# Substitutions in a minibinder against a DUF4442 domain-containing protein

The target was a DUF4442 domain-containing protein from Mycobacteriales.

Target sequence: MDHAAMGELVMAGFQKLGFIQFAGVEGVEYLPGRNVVSMASKPEHLNHNGDVHAAILFGLAETAAMGASISGIVDLMGETFIVARDGRIEYLARAKGEAGPFRATSEIGAAELEQVRADIAAQRPIELAMPVDITDSTGKSVAAASFTAVIRPRRK

Starting binder: QEPSEEEQKEALKEILKAAKEAGFSDKQLKLIEKEANSEDGWRAILVIAVIVIMASQGKAMGLLDRLL

Predicted starting complex, target first:
Amino acid sequence: MDHAAMGELVMAGFQKLGFIQFAGVEGVEYLPGRNVVSMASKPEHLNHNGDVHAAILFGLAETAAMGASISGIVDLMGETFIVARDGRIEYLARAKGEAGPFRATSEIGAAELEQVRADIAAQRPIELAMPVDITDSTGKSVAAASFTAVIRPRRK
Amino acid sequence: QEPSEEEQKEALKEILKAAKEAGFSDKQLKLIEKEANSEDGWRAILVIAVIVIMASQGKAMGLLDRLL
């Protein structure tokens, strides 16, 4: 199995999702344990103050987190079941529409990924916290989030 | 455990049909075919099935029942 080719197909699959199409989320980087996505500002994102709506930022963060949770275990997708349990976001600064594009980055370390893979091999269910940082076009953090991915063995 | 070569070919046909309906490009369909026909192709077929189901938002669930 070519893991880079399978990662490319995962990214293509994400691009078919309705929220991703609506918000205009695009993949930037997809590596084991790391997902970076970008979102250009659109009028449909903005509230009455010209800021990106809080719900849009939450959806962007979820996209980054859930993609990252899969990115290191693409080869195991036929054997696992992965869902988001919860998410929390903190809005750190105004996300003015004019400050786009916005990037969402989620990453876990190699040691944590190693533990995830060991737990899957041992048939242990996992609750994995996926951190997210959202930055504006200047690199300023406008939001920070954490999503818990539940990874379980797929049943027959 | 692993389906016959004939069953794997049928699964790939269904996957390609579902992927095309989900909007995967011709280039992406060729990539699916390449991985499904590679060494360890059945494992690749299972992963691709999950990807296509995700991309179709559940419309390919009959495919999942046959493969997983």
């Amino acid at each position: 199995m070519d893991h880079a080719a399978m990662g490319e197909l995962v990214m293509a699959g994400f691009q078919k999702l309705g929220f991703i199409q609506f918000a205009g989320v695009e993949g930037v980087e997809y590596l084991p344990g790391r997902n970076v996505v970008s979102m250009a500002s659109k009028p449909e994102h903005l509230n009455h103050n010209g800021d990106v709506h809080a719900a849009i930022l939450f959806g962007l963060a979820e996209t980054a987190a859930m993609g990252a949770s899969i990115s290191g275990i693409v080869d195991l997708m036929g054997e696992t079941f992965i869902v988001a349990r919860d998410g929390r976001i903190e809005y750190l600064a105004r996300a003015k529409g004019e400050a786009g594009p916005f990037r969402a980055t989620s990453e876990i370390g190699a040691a944590e990924l190693e533990q995830v893979r060991a737990d899957i091999a041992a048939q242990r269910p996992i609750e994995l916290a996926m951190p997210v940082d959202i930055t504006d076009s200047t690199g300023k953090s406008v939001a920070a989030a954490s999503f818990t991915a539940v990874i379980r063995p797929r049943r027959k | 455990q692993e389906p016959s070569e004939e069953e794997q070919k049928e699964a790939l046909k269904e996957i390609l049909k579902a992927a095309k309906e989900a909007g995967f490009s011709d280039k992406q369909l060729k990539l699916i075919e390449k991985e499904a026909n590679s060494e360890d192709g059945w494992r690749a077929i299972l992963v691709i099935a999950v990807i296509v189901i995700m991309a179709s938002q559940g419309k390919a669930m009959g495919l999942l029942d046959r493969l997983l």

All structures and binding effects were computed with a model, not measured.

## A22Q/F24A/L46E

Binder loop residue Phe24 packed against target Ala12, Gly13 and Lys16, while Ala22 grazed target Lys16 and Leu46 grazed target Gly78. Together, the substitutions sharply lowered predicted affinity. The mutant had no reliable bound pose. Losing the ring or placing an acid near target Glu79 could have contributed, but neither was isolated.

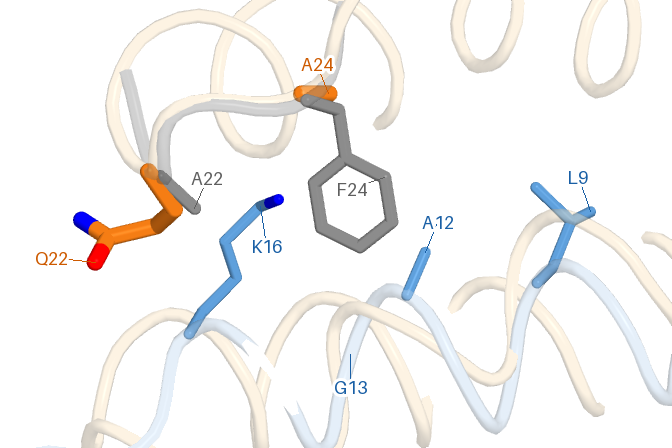
F24A and A22Q laid onto the earlier pose near target Leu9, Ala12, Gly13 and Lys16, with old side chains gray, new ones orange and target residues blue. These views use one predicted model apiece and draw its polar contacts as dashes; a bond that most other predictions lack is treated as absent in the text.

## L46K

Leu46, in binder helix 3, made only marginal contact with target Gly78. L46K seemed to help predicted binding and became the working design. Lys46 lightly touched target Gly78 and Glu79, and binder Met54 gained packing on target Leu17. A positive charge probably suited this acidic loop better than a hydrocarbon.

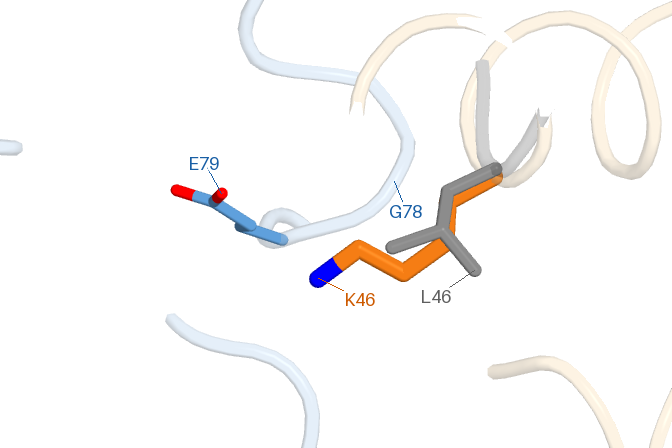
L46K with target Gly78 and Glu79.

## K27R

Lys27, in binder helix 2, had no persistent target contact. The computed verdict on K27R was neutral for binding, and Lys27 stayed. Arg27 formed a salt bridge with target Glu8, but such pairs at an interface's edge often gain little over contact with water.

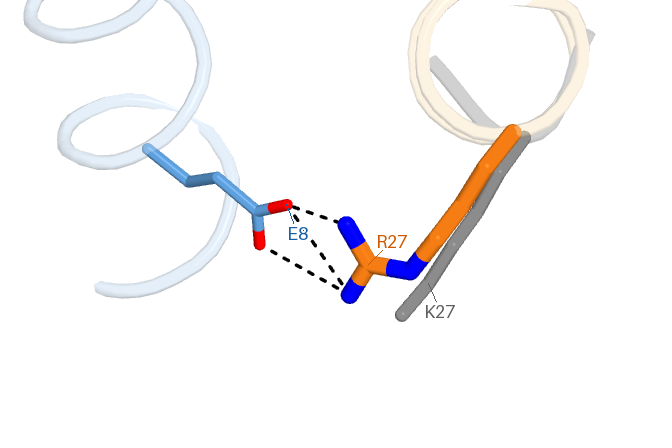
K27R with target Glu8.

## Q28N

Gln28, also in binder helix 2, brushed target Leu9, Ala12 and Lys16. The Q28N mutant's modelled grip was about as tight as before, and it was not kept. Asn28 packed on target Leu9, and binder Lys27 paired with target Glu8. Shortening the amide apparently mattered little at this lightly engaged position.

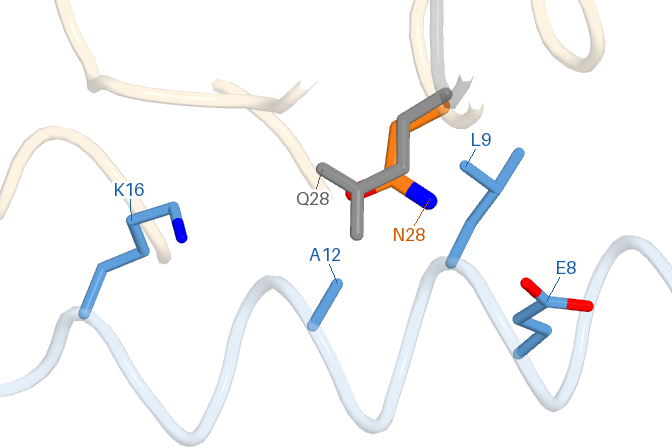
Q28N with target Glu8, Leu9, Ala12 and Lys16.

## D40W/R43N/I51A

Binder loop residue Asp40 grazed target Met1. In helix 3, Arg43 formed salt bridges with target Asp75 and Glu79, and Ile51 packed on target Leu9 and Val10. This set greatly reduced predicted affinity and was dropped. Trp40 packed on target Met1, His3, Met6 and Asp75, but Asn43 kept only a hydrogen bond to the Asp75 backbone, and Ala51 made little contact. Lost charge pairing and hydrophobic packing probably outweighed the new ring's contribution.

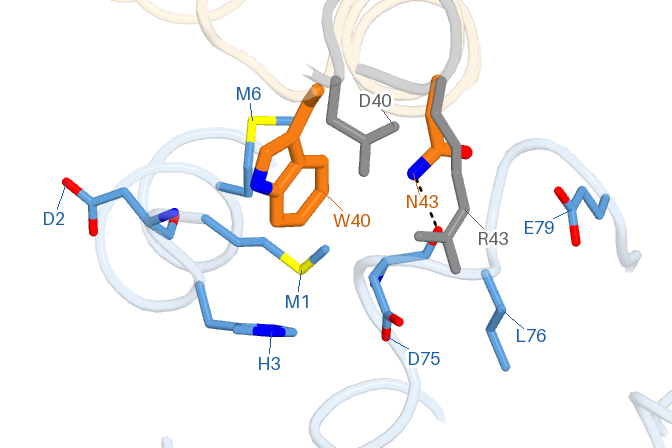
R43N and D40W with target Met1, His3, Met6, Asp75 and Glu79.

## Q28S/I32M/I51G

Binder Gln28 lay loosely against the target helix, while Ile32 and Ile51 both packed on its Leu9. The combination appeared to hurt modelled binding badly and was discarded. Met32 preserved that packing, Ser28 grazed target Leu9, and Gly51 only brushed target Gly13. Glycine may have left a cavity and weakened binder helix 3, although it was not tested alone.

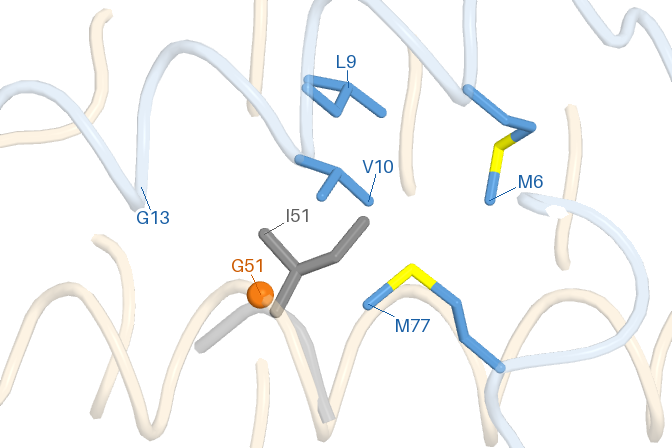
I51G with target Leu9, Val10, Gly13 and Met77.

## E35A/K46L/V47A

Glu35, in binder helix 2, hydrogen-bonded to the backbone of target Asp2 and packed on Ala5 and Met6. Binder Lys46 lay near target Glu79, and Val47 packed on target Met6, Val74, Asp75 and Met77. The change was predicted to destabilize binding and was not adopted. Both alanines made only light contacts, and binder Arg43 lost its bridge to target Asp75. Removing the hydrogen bond and reversing the earlier lysine substitution were both plausible costs.

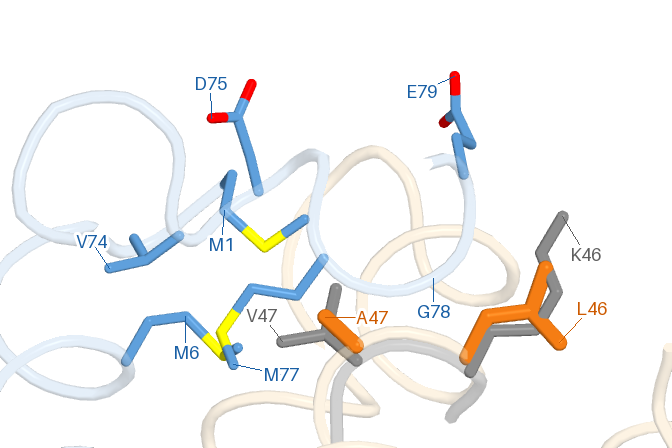
V47A and K46L with target Met6, Val74, Asp75, Met77, Gly78 and Glu79.

## Q28V/I32T/Q57E

Binder Gln28 and Ile32 faced target Leu9, and loop residue Gln57 hydrogen-bonded to the backbone of target Lys16. This mutant's predicted hold was far looser, and it was set aside. Val28 packed on target Ala12, Thr32 scarcely reached Leu9, and Glu57 bonded to the target's Gly18 backbone. A smaller, polar residue at 32 may have covered the leucine poorly, but the effects could not be separated.

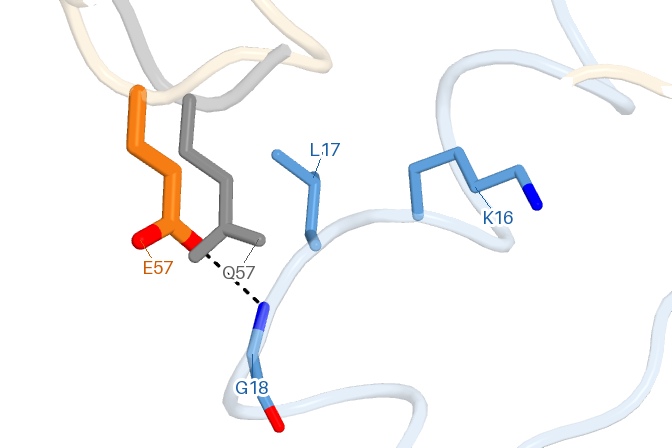
Q57E with target Lys16, Leu17 and Gly18.

## F24W/E35V/L68E

Binder Phe24 packed on target Ala12 and Lys16, Glu35 bonded to the target's Asp2 backbone, and the terminal Leu68 rested on target Arg154. These substitutions lowered predicted affinity and were not retained. Trp24 kept the ring's contacts, Val35 packed on target Ala5, Met6 and Leu9 without the hydrogen bond, and Glu68 had no lasting contact. Either lost interaction could have contributed.

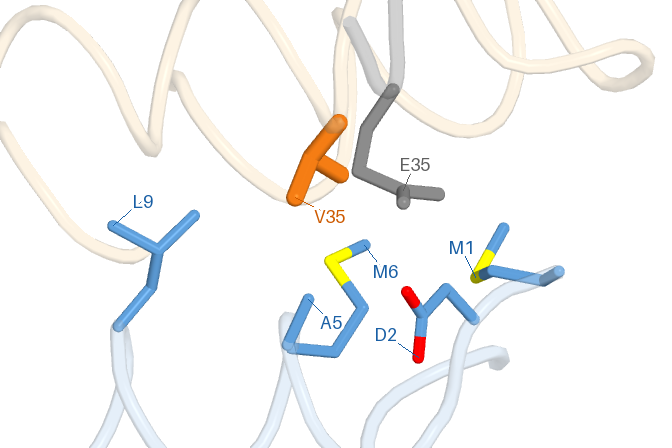
E35V with target Asp2, Ala5, Met6 and Leu9.

## E35W

Binder Glu35 bonded to the backbone of target Asp2 despite lying near its like charge. E35W seemed to hurt computed binding, so Glu35 stayed. Trp35 packed on target Met1, Met6 and Leu9, but the hydrogen bond disappeared, as did binder Arg43's contacts with target Met1 and Glu79. Together with the alanine and valine mutants, this suggested that the backbone bond was worth more than relief from charge repulsion.

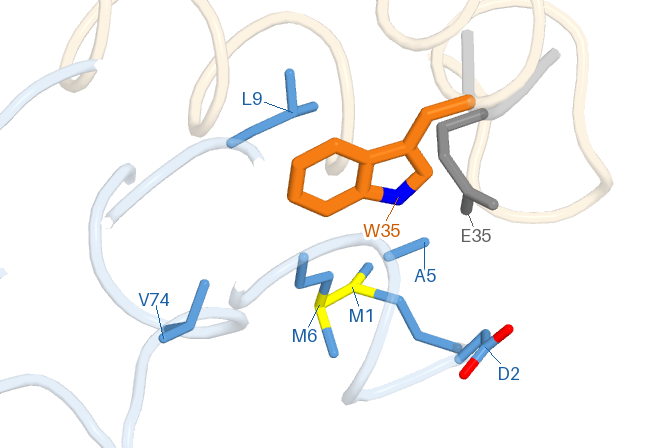
E35W with target Met1, Asp2, Ala5, Met6 and Leu9.

## F24Y

Binder Phe24 lay against target Ala12 and Lys16. F24Y was modelled as neutral for binding and was not carried forward. Tyr24 kept this packing and hydrogen-bonded to the target backbone at Leu9 and Gly13, while binder Val47 and Met54 lost some packing. The gains and losses may have cancelled.

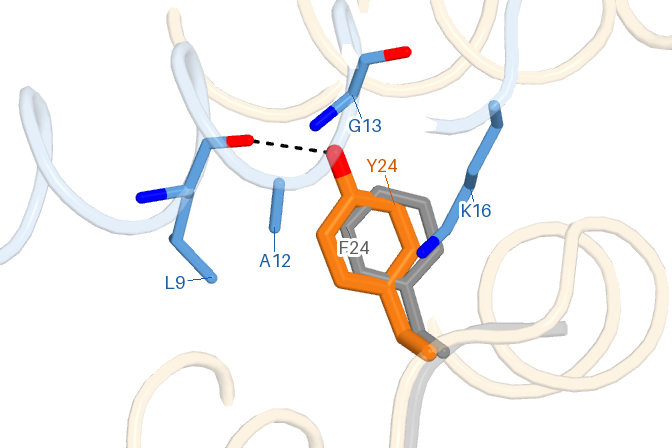
F24Y with target Leu9, Ala12, Gly13 and Lys16.

## K46F

Binder Lys46 lightly contacted target Gly78 and Glu79. The K46F mutant's predicted grip was much weaker, and Lys46 was retained. Phe46 packed on target Gly78 but offered Glu79 no complementary charge. This agreed with the preference for lysine over leucine, although the contacts did not explain the size of the loss.

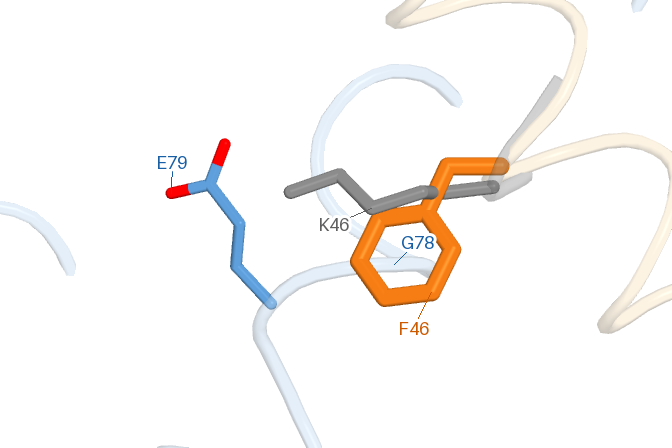
K46F with target Gly78 and Glu79.

## F24R

The ring of binder Phe24 covered target Ala12 and Lys16. F24R cut predicted affinity steeply and was rejected. No dependable pose emerged. Since tyrosine had been tolerated, the site probably favored an aromatic ring, and arginine may also have been repelled by target Lys16.

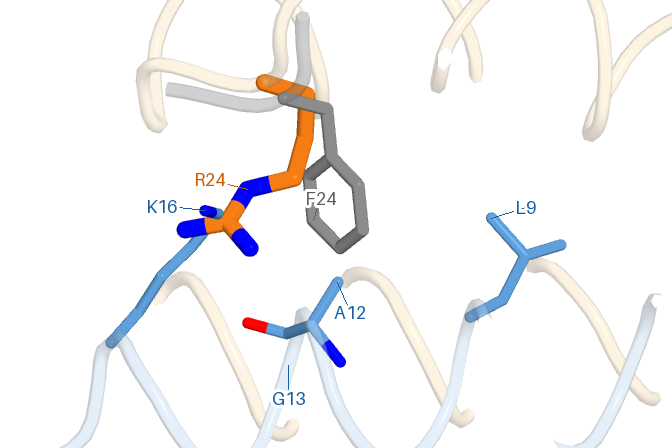
F24R laid onto the earlier pose near target Leu9, Ala12, Gly13 and Lys16.

## L31I/V47A/M54I

Leu31, in binder helix 2, packed on target Ala5 and Leu9. In helix 3, Val47 contacted target Met6, Val74, Asp75 and Met77, and Met54 contacted target Gly13, Phe14 and Leu17. The set appeared to help predicted binding and became the working design. Ile31 kept the same partners, Ile54 held target Phe14 and Leu17, and Ala47 touched only lightly. Binder Arg43 lost its bridge to target Asp75 but gained packing on Leu76, while binder Ile48 gained target Leu9 and Leu68 gained target Gly78. The helices may have settled more closely, but no single substitution could be credited, and V47A had also appeared in a less favorable mutant.

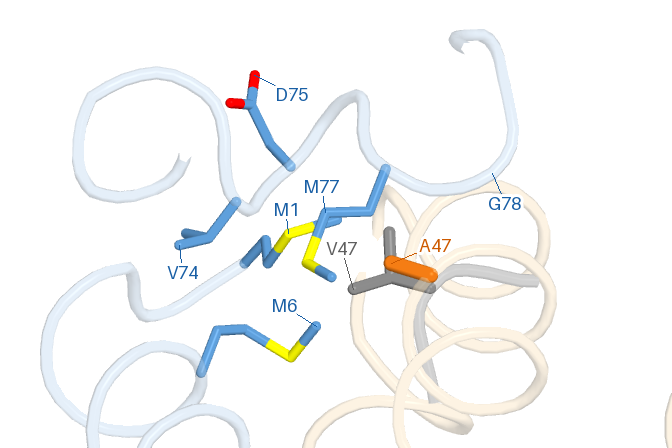
V47A with target Met6, Val74, Asp75, Met77 and Gly78.

## A55D

Ala55, in binder helix 3, packed on target Gly13 and Lys16. A55D was computed to be strongly destabilizing for binding and was dropped. Asp55 touched target Lys16 without forming a salt bridge and lost Gly13. The close approach to the glycine probably left little room for a larger, charged group.

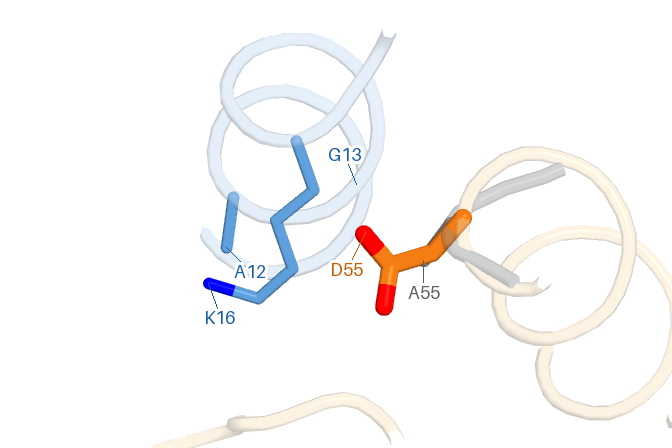
A55D with target Ala12, Gly13 and Lys16.

## K27F/I51L/L68F

Binder Lys27 grazed target Glu8, Ile51 packed on target Leu9, Val10 and Met77, and Leu68 packed on target Gly78 and Arg154. This mutant's modelled grip was far looser, and it was not kept. Both phenylalanines retained their predecessors' contacts, but Leu51 lost target Met77, and a salt bridge between binder Lys46 and target Glu79 disappeared. Side-chain shape at 51 may have mattered, though the substitution was not isolated.

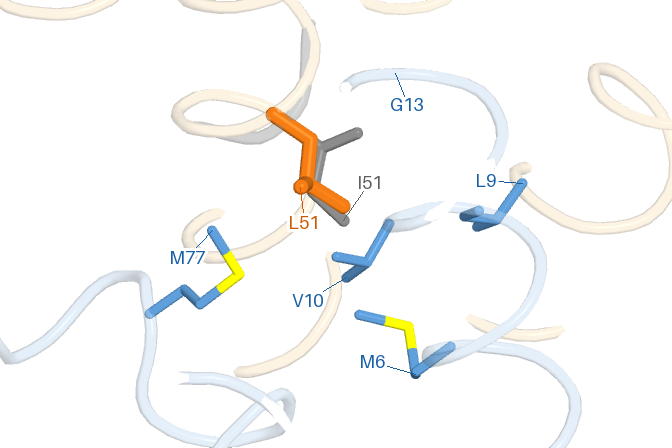
I51L with target Met6, Leu9, Val10, Gly13 and Met77.

## Final design

The best design carried L31I/L46K/V47A/M54I. It had a confidently modelled interface and was predicted to bind better than the starting binder.

Final binder: QEPSEEEQKEALKEILKAAKEAGFSDKQLKIIEKEANSEDGWRAIKAIAVIVIIASQGKAMGLLDRLL

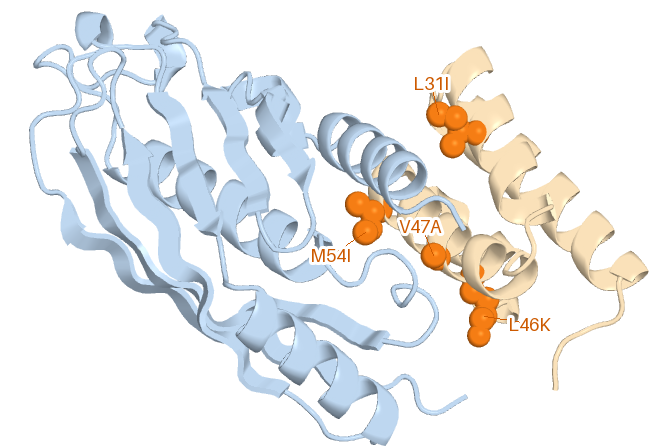
The final complex, with the target pale blue, the binder pale orange and side chains that differ from the start as orange spheres.

## What the predictions favored

The predictions favored a hydrophobic face against the target's N-terminal helix. Binder Ile31, Ile32, Ile48 and Ile51 surrounded target Leu9, Val50 and Ile51 met target Met77, and Ile54 covered target Phe14 and Leu17. Near target Gly13 and Lys16, the binder did best with phenylalanine or tyrosine at 24 and a small alanine at 55. The polar interactions to preserve were binder Glu35 with the target's Asp2 backbone, and the positive charges of binder Arg43 and Lys46 beside target Glu79. Positions 27 and 28 tolerated conservative changes, and 47 accepted alanine alongside the two new isoleucines.

The predictions argued against arginine at 24, aspartate at 55 and hydrophobic residues at 35 or 46. Every mutant that replaced Ile51 also fared far worse, though each carried other substitutions. An added salt bridge or hydrogen bond did not by itself ensure better predicted binding.